The target is a DUF4224 domain-containing protein from Comamonadaceae.

Target sequence: MAVASPFLTEAEIDQLTSPVKQHAAQARRLCALLGVKDLPRRPDGLPIVGRALAEERLNQVGSKRPASNAFNWSK

Starting nanobody, numbered sequentially along the chain: QLQLVESGGGLVQAGGSMRLSCAASGFPGIGIMGWHRQAPGKQRELVAKIILTATTYDDSVKGRFTISRDNTKNTVYLQMNSLKVEDTAVYYCAAATVHDDIIENYWGQGTQVTVSS

Predicted structure:
Amino acid sequence: MAVASPFLTEAEIDQLTSPVKQHAAQARRLCALLGVKDLPRRPDGLPIVGRALAEERLNQVGSKRPASNAFNWSK
Amino acid sequence: QLQLVESGGGLVQAGGSMRLSCAASGFPGIGIMGWHRQAPGKQRELVAKIILTATTYDDSVKGRFTISRDNTKNTVYLQMNSLKVEDTAVYYCAAATVHDDIIENYWGQGTQVTVSS
Repeated sequence: MAVASPFLTEAEIDQLTSPVKQHAAQARRLCALLGVKDLPRRPDGLPIVGRALAEERLNQVGSKRPASNAFNWSK
Repeated sequence: QLQLVESGGGLVQAGGSMRLSCAASGFPGIGIMGWHRQAPGKQRELVAKIILTATTYDDSVKGRFTISRDNTKNTVYLQMNSLKVEDTAVYYCAAATVHDDIIENYWGQGTQVTVSS
């Protein structure tokens, strides 16, 4: 059984920030999503994002916005 | 155009297995995908969700259902094993887009799963 990387893959970052492709712009969007001021970067510019932080933050944000006809994501 | 397309529902004997699929197209920034279900006379309830690699299940389906996601295809799957009559419901694929601090939720049309004894 494969263990997930402690950091998001490039594919995961691309998907979360679609359609943005420039790594600096991706980093800015991820900072806003995660509520952090800055993210470290690989030498090629790809943002370095902790998996646990991203998963927790997405879960928190998903719990904040009830839609009128939608079931919320909280269990 | 934003679309969630479910497939795989139908009729199955109790104890059997079924796999649901949902392909998302046209979505920017999907942060959450999952499945909800609505049984006759009941409220729609979360069955399973996946956030990146983190999975969450309703207690009634733990150990029997498995959610998985293919990030390269924006597709989520629900493998349902050891099906029970009480699993009979319309199953809805769901996705949440993430844009800044705004989440928008989207639903598919639903697919009927009927478990007969």

Every structure and every verdict on binding here comes from computation, not from experimental measurement.

What happens when the binder's CDR2 takes the swap D58Y?

Prediction: The swap is predicted to be neutral, and the starting design remains the template, the best design so far on which each variant is built. D58 lies against target K75 and forms a salt bridge with it, whereas tyrosine only grazes that lysine. This charge pair appears to be dispensable.

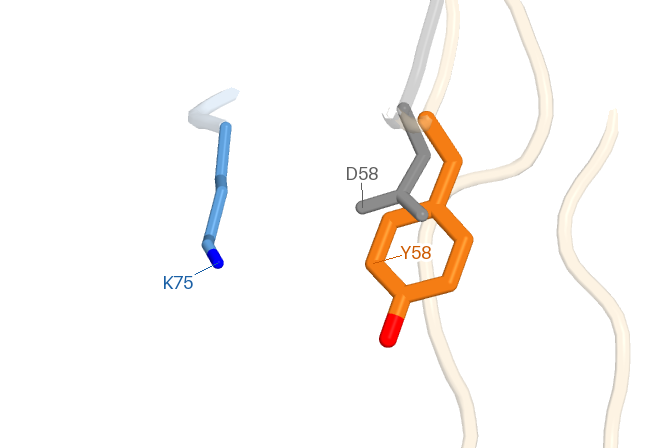
D58Y beside target K75, with the old side chain in gray, the new one in orange and the target in blue. Only one of the repeated predictions is pictured each time, with dashes for its possible hydrogen bonds; a bond that most other predictions lack is treated as absent in the text.

How does G34M, in CDR1, compare with the template?

Prediction: It scores far below the template and is dropped. G34 sits just within reach of target W73, and with methionine there the binder cannot be placed reliably. Glycine has no side chain, so it may leave room that the target's tryptophan needs.

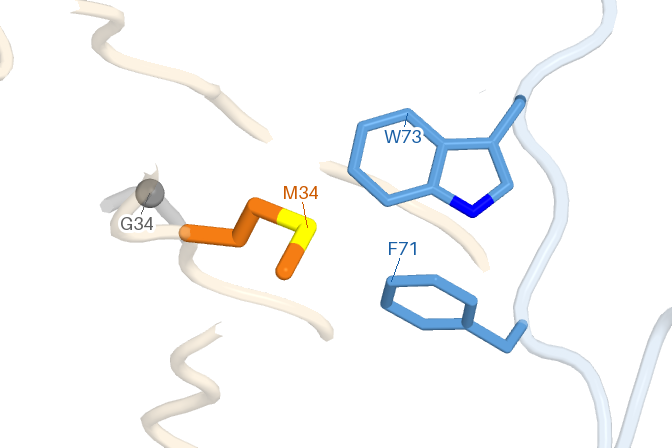
G34M with target F71 and W73.

What does G34I do at the same position?

Prediction: It is expected to reduce affinity and is not kept. Glycine's faint contact with target W73 again gives way to an uncertain binding mode. The penalty is smaller than for methionine, but both results suggest little space at position 34.

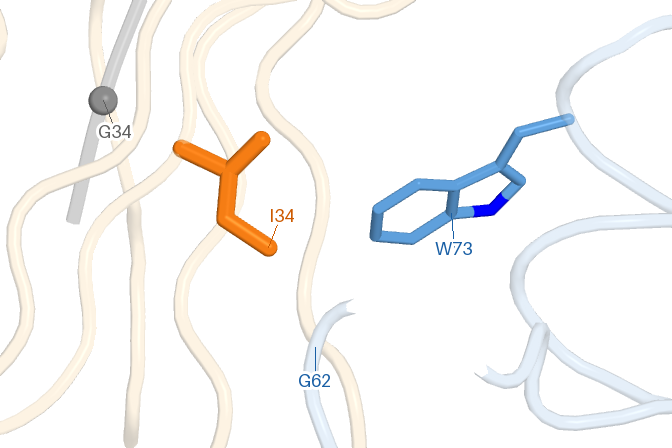
G34I with target G62 and W73.

How does a variant with K49F, T53E and T56E, all in CDR2, fare?

Prediction: It underperforms heavily in silico, and the template stands. Binder K49 hydrogen-bonds to target N59 and the backbone of W73, and also packs against W73. Binder T53 touches target A4 and hydrogen-bonds to E55, while T56 skims target K75. The variant has no dependable pose. Phenylalanine cannot make lysine's hydrogen bonds, and a glutamate near target E55 may be repelled, but no single swap can be blamed.

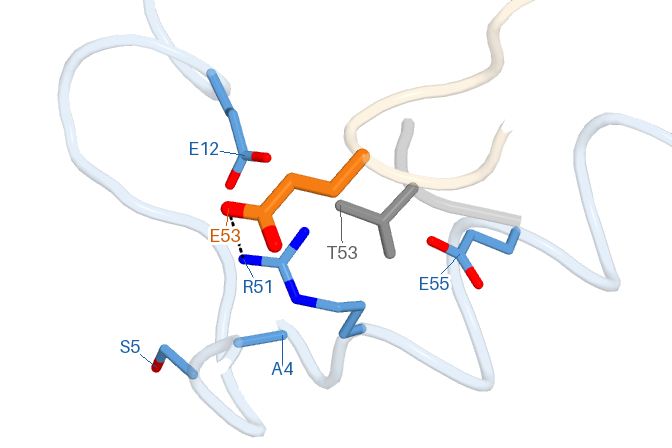
T53E with target A4, S5, E12, R51 and E55.

What is the effect of K49L, I51R and D58E together in CDR2?

Prediction: The set is predicted to be strongly deleterious and is discarded. No convincing complex emerges, so only the old contacts offer clues. Leucine cannot reproduce the hydrogen bonds from K49 to target N59 and W73, and arginine puts a long, charged chain where I51 rests against target E55, L58 and N59. D58E preserves the charge beside target K75 and seems the mildest of the three.

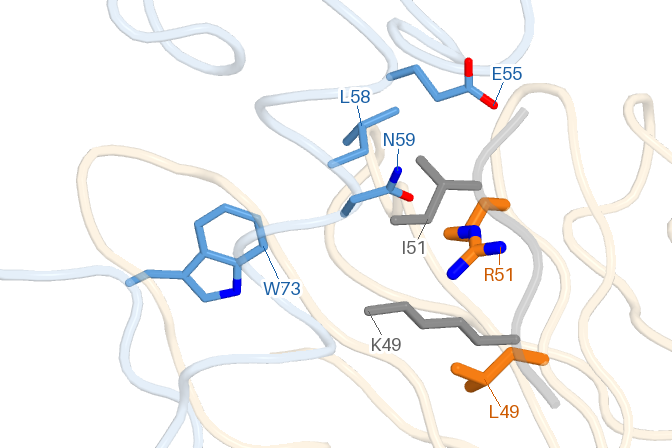
I51R and K49L with target E55, L58, N59 and W73.

What follows from combining T53D in CDR2 with A95K and D101G in CDR3?

Prediction: The variant is predicted to diminish binding sharply and is set aside. In the template, T53 hydrogen-bonds to target E55, while A95 and D101 only brush target W73 and V61, respectively. The variant's placement is uncertain. An acid beside target E55 or a lysine in an alanine's space could be responsible, but the effects are not separated.

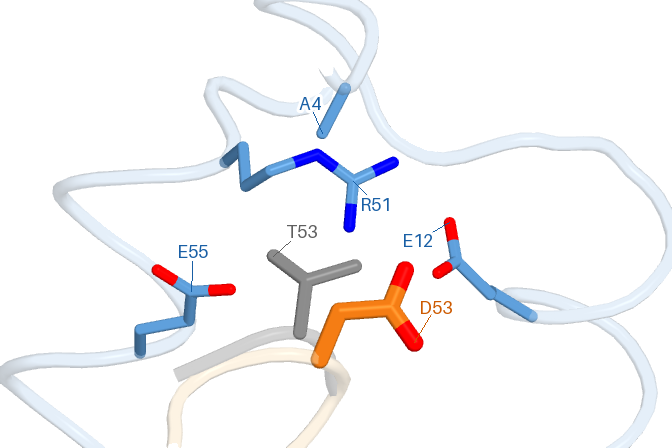
T53D, with the variant laid onto the template's pose, near target A4, E12, R51 and E55.

How does the single CDR2 swap I51H perform?

Prediction: It scores far below the template, so I51 stays. Isoleucine packs against E55, L58 and N59 on a target helix, and histidine leaves no trustworthy pose. A flat, polar ring probably fits this surface less well than a branched hydrocarbon.

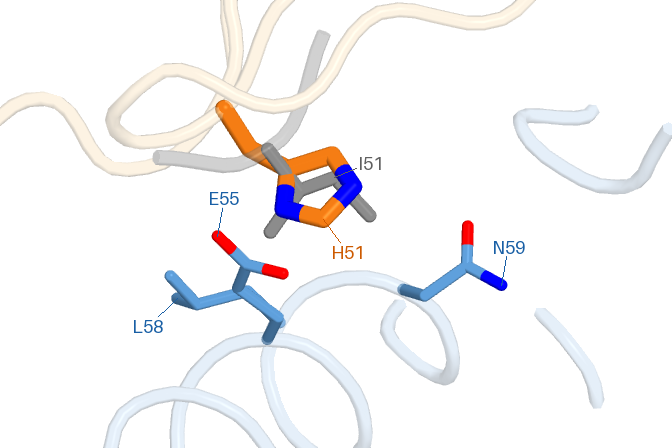
I51H with target E55, L58 and N59.

And what about I51N?

Prediction: This swap is expected to reduce affinity and is not adopted. Asparagine hydrogen-bonds to target E55 and N59 and still touches L58. However, binder L52 loses its contact with target A54, binder T53 with target A4, and binder R69 with target Q15. The added hydrogen bonds apparently do not compensate for the lost nonpolar packing and the disturbance around it.

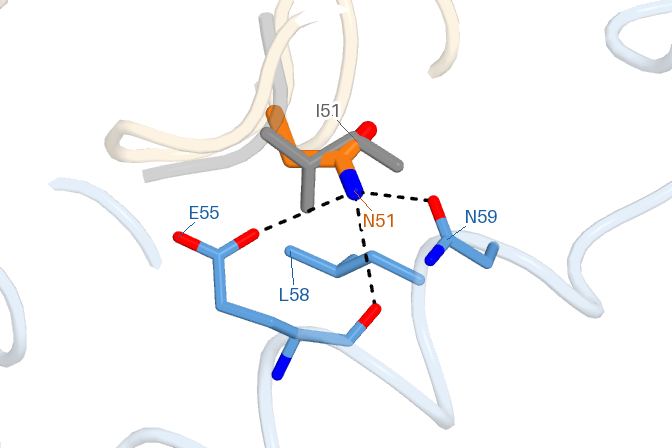
I51N with target E55, L58 and N59.

Where does a variant with Y57D in CDR2 and I103W and N105W in CDR3 rank?

Prediction: It underperforms the template in silico and goes no further. Position 57 loses its slight contact with target K75. W103 packs against target L33, L58 and V61, where isoleucine meets V61 and G62. W105 trades asparagine's hydrogen bond to target W73 for contacts with V61, G62 and P66. The binder shifts, so that its I32 moves from target W73 to L58 and its H36 leaves target F71 and W73. Releasing these aromatic residues may cost more than the tryptophans add.

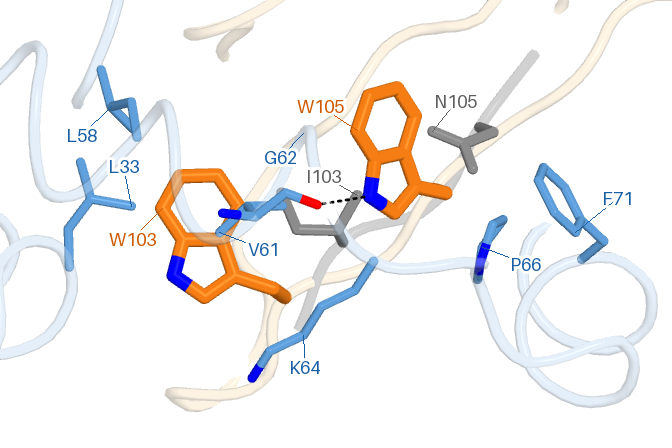
N105W and I103W with target residues including L33, L58, V61, G62 and P66.

What does G31I do in CDR1?

Prediction: It is predicted to boost binding, and this variant becomes the template. Glycine hardly reaches target L16 and L58, whereas isoleucine packs against both, plausibly covering a hydrophobic patch. The backbone of binder I30 also gains a hydrogen bond to target Q15, although binder N74 loses its own bond to Q15 and binder V98 leaves target L58.

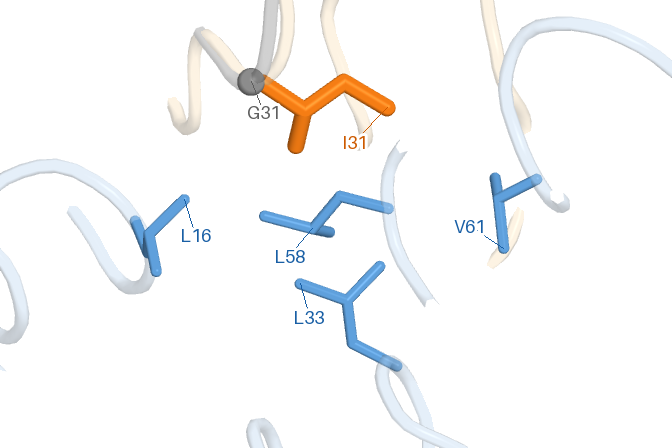
G31I with target L16, L33, L58 and V61.

How do G29S and M33A in CDR1 perform alongside I103V in CDR3?

Prediction: Together they are predicted to be neutral and are not carried forward. Each position keeps much the same contacts: 29 skims target Q15, L16 and S18, 33 skims W73, and 103 packs against V61. Around target K75, a salt bridge passes from binder D58 to D59, the Y57 backbone gains a hydrogen bond, and binder K62 brings a like charge close. These changes may roughly cancel.

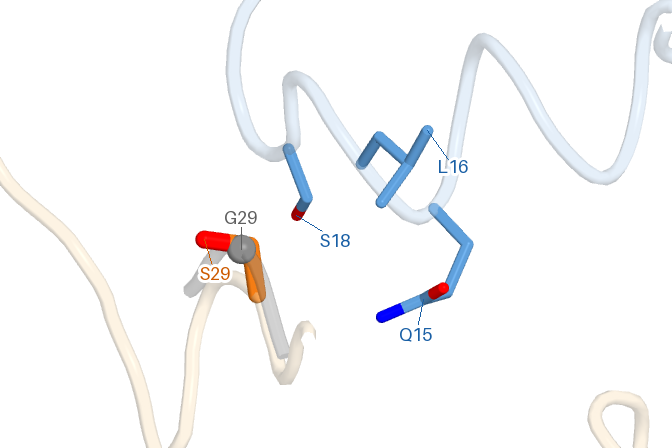
G29S with target Q15, L16 and S18.

What does I51N do in a template that contains I31?

Prediction: It is predicted to be strongly deleterious, and I51 is retained. Asparagine keeps the contact with target L58 and bonds to the E55 backbone, but packing against N59 disappears, and binder L52 again loses target A54. Gains elsewhere, including a salt bridge from binder D100 to target R29, do not rescue it. In both backgrounds, position 51 seems to prefer an aliphatic side chain.

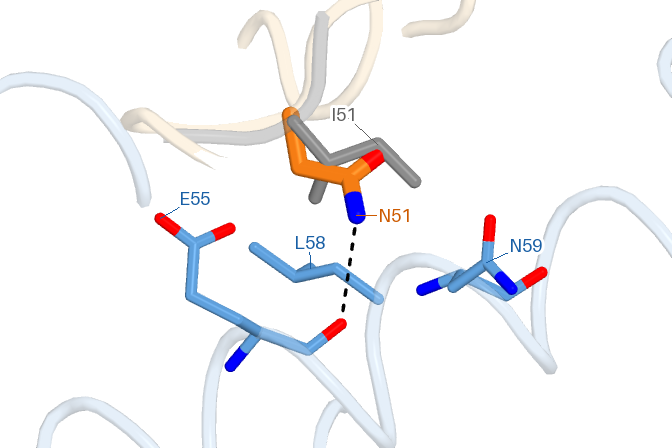
I51N with target E55, L58 and N59.

How does the CDR3 swap N105D compare with the template?

Prediction: It is expected to enhance affinity and joins the template. Aspartate preserves asparagine's packing against target F71 and its hydrogen bond to W73, and adds a salt bridge with R65. Binder I103 now touches R65 too. The likely advantage is a complementary charge gained with almost no change in shape.

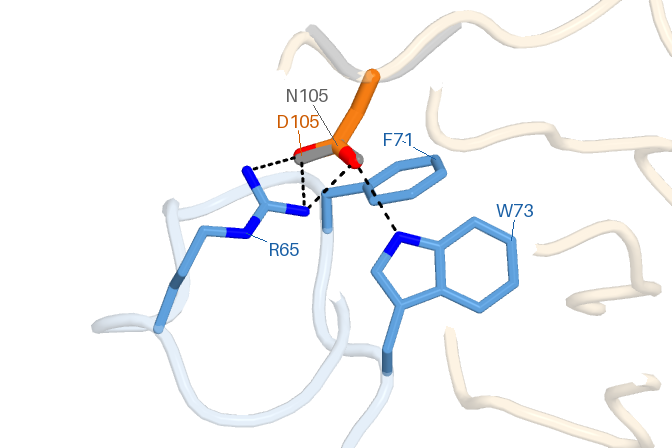
N105D with target R65, F71 and W73.

What happens with G29Q and I32Y in CDR1 plus D105W in CDR3?

Prediction: The variant scores far below the template and is dropped. Before the swaps, G29 shares a backbone hydrogen bond with target S18, I32 packs against target G62, S63 and W73, and D105 engages target R65, F71 and W73. Afterward, no reliable arrangement is found. Removing the acid and crowding two large rings near W73 are plausible causes, though neither is isolated.

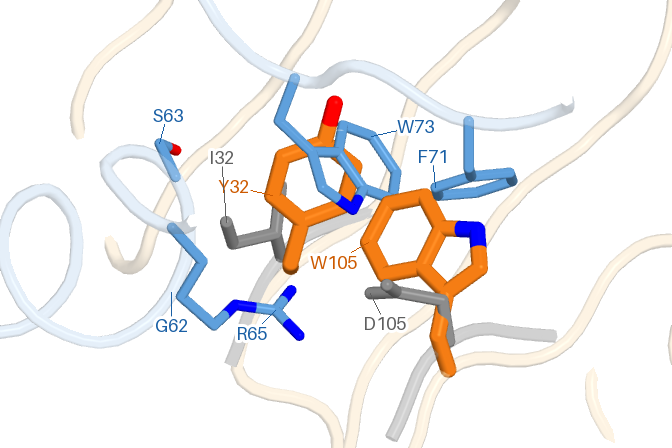
D105W and I32Y, with the variant laid onto the template's pose, near target G62, S63, R65, F71 and W73.

What happens with I32K in CDR1 plus A96L and T97V in CDR3?

Prediction: The variant outperforms the template in silico, and all three swaps are carried forward. Where I32 packs against target G62, S63 and W73, lysine lies along N59 and W73 and hydrogen-bonds to the backbones of N59 and V61. Its hydrocarbon stem and amine tip may suit this mix of an aromatic ring and backbone carbonyls. L96 keeps alanine's contact with target W73 using a larger side chain, and position 97 has no lasting target contact before or after. Binder I31 also gains target L33 and V61, and the V98 backbone bonds to target R29. The credit belongs to the set.

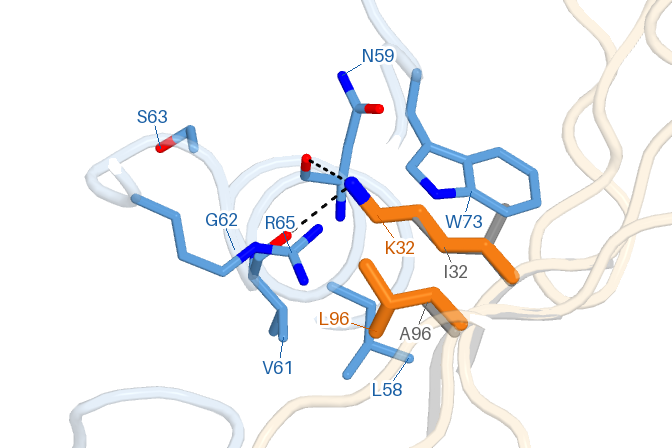
I32K and A96L with target residues including N59, V61, G62, S63 and W73.

What is the effect of I103V alone, in CDR3?

Prediction: It scores about level with the template, which keeps I103. The shorter valine still meets target R65 but gives up V61 and G62, suggesting that those two contacts add little from this position.

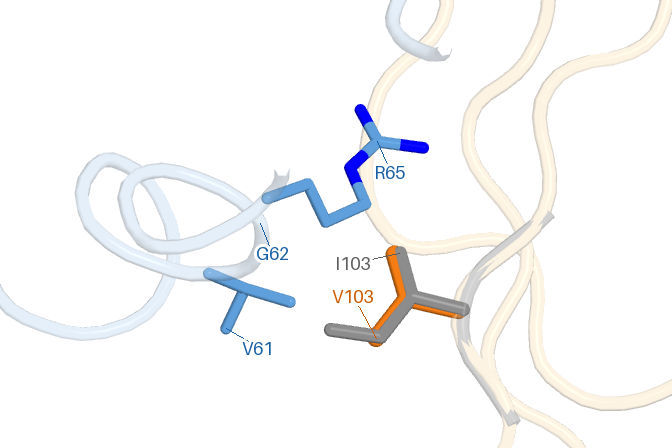
I103V with target V61, G62 and R65.

How does D105F fare in the same loop?

Prediction: It is predicted to diminish binding greatly, so D105 stays. Phenylalanine packs against target A70 and W73 but forfeits the salt bridge with R65 and the hydrogen bonds to W73 and the F71 backbone. Target V61 also exchanges contact with binder I31 for L96. Despite its aromatic neighbors, position 105 appears to need a small polar side chain.

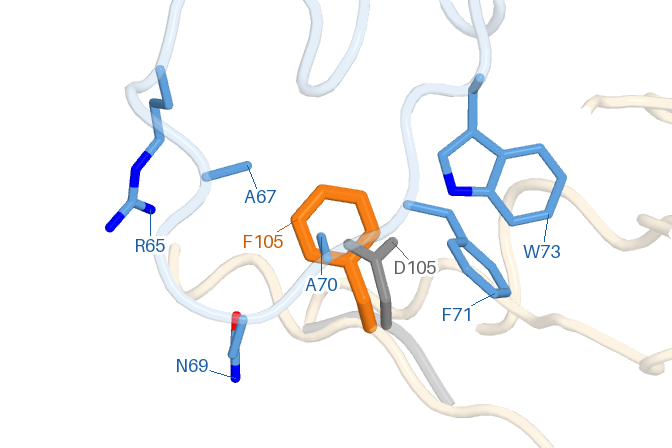
D105F with target residues including R65, A70, F71 and W73.

What does P28A do in CDR1?

Prediction: It is expected to leave affinity about the same and is not adopted. Proline lightly brushes target S18 and P19, while alanine packs against S18, and binder T53 gains contact with target A4. These small adjustments seem to matter little.

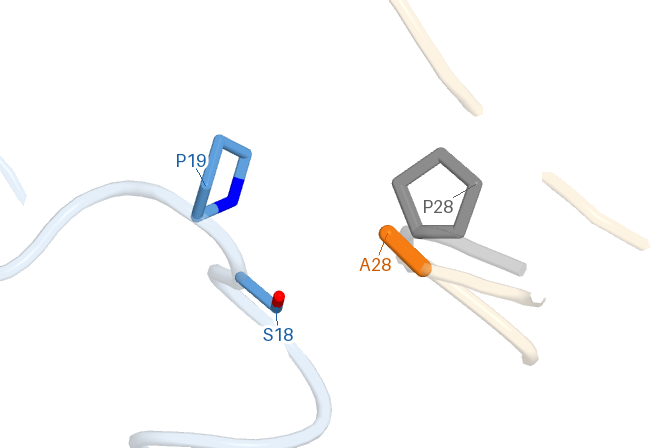
P28A with target S18 and P19.

How does T53K, in CDR2, compare with the template?

Prediction: It is predicted to be neutral, and the template is unchanged. Lysine loses threonine's side-chain hydrogen bond to target E55, keeps the backbone one, and packs against target A4 and R51. The new packing may offset the lost bond.

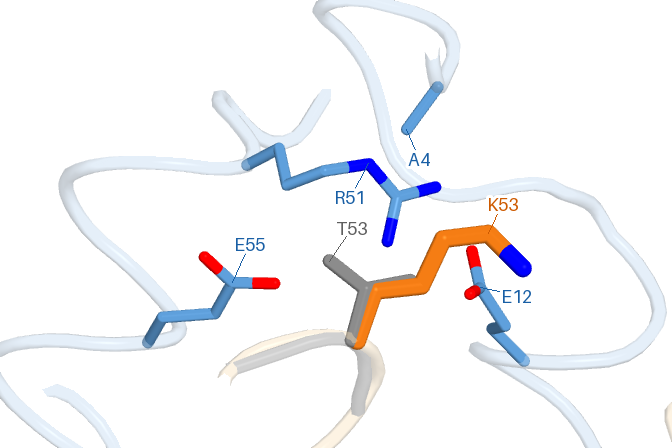
T53K with target A4, E12, R51 and E55.

The best design overall carries G31I, I32K, A96L, T97V and N105D. It scores far above the starting nanobody in silico, and its interface is modelled with confidence.

Final sequence: QLQLVESGGGLVQAGGSMRLSCAASGFPGIIKMGWHRQAPGKQRELVAKIILTATTYDDSVKGRFTISRDNTKNTVYLQMNSLKVEDTAVYYCAALVVHDDIIEDYWGQGTQVTVSS

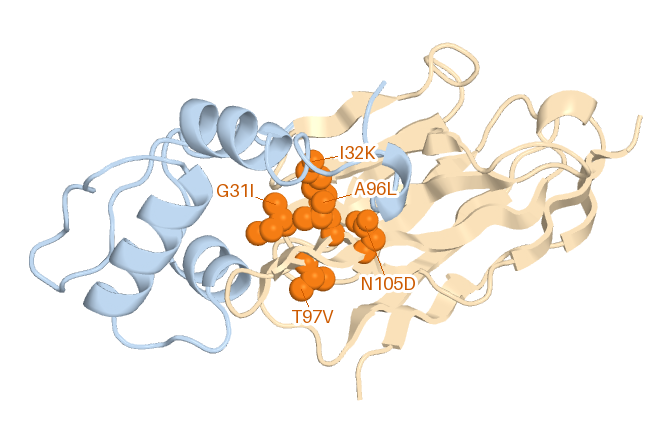
The whole final complex, with the target in pale blue, the binder in pale orange and the side chains that differ from the start as orange spheres.

The predictions favor a binder that holds both the target's helices and the loop residues near the end of its chain. Against the helices, they favor aliphatic side chains: binder I31 on target L33, L58 and V61, and binder I51 on target L58 and N59. Binder L52, which is never varied, extends this packing to target L8 and L16, while the backbone at binder positions 53 and 54 hydrogen-bonds to target E55.

Around target F71 and W73, the models favor packing combined with well-placed polar groups. Binder H36, L46, A94, L96 and W107 provide the packing, and K49 hydrogen-bonds to target N59 and the W73 backbone. Position 105 does best with aspartate, which pairs with target R65 while bonding to W73. Lysine at 32 reaches the target backbone, although it is favored only as part of a set with L96 and V97.

Binder positions 28, 53, 58 and 103 each tolerate the single swap tried there. The predictions argue against bulk at 34, polar replacements at 51 and aromatic rings at 105. Less certainly, since the evidence comes from combined swaps, they also disfavor hydrophobic replacements for K49 and acids at 53, beside target E55.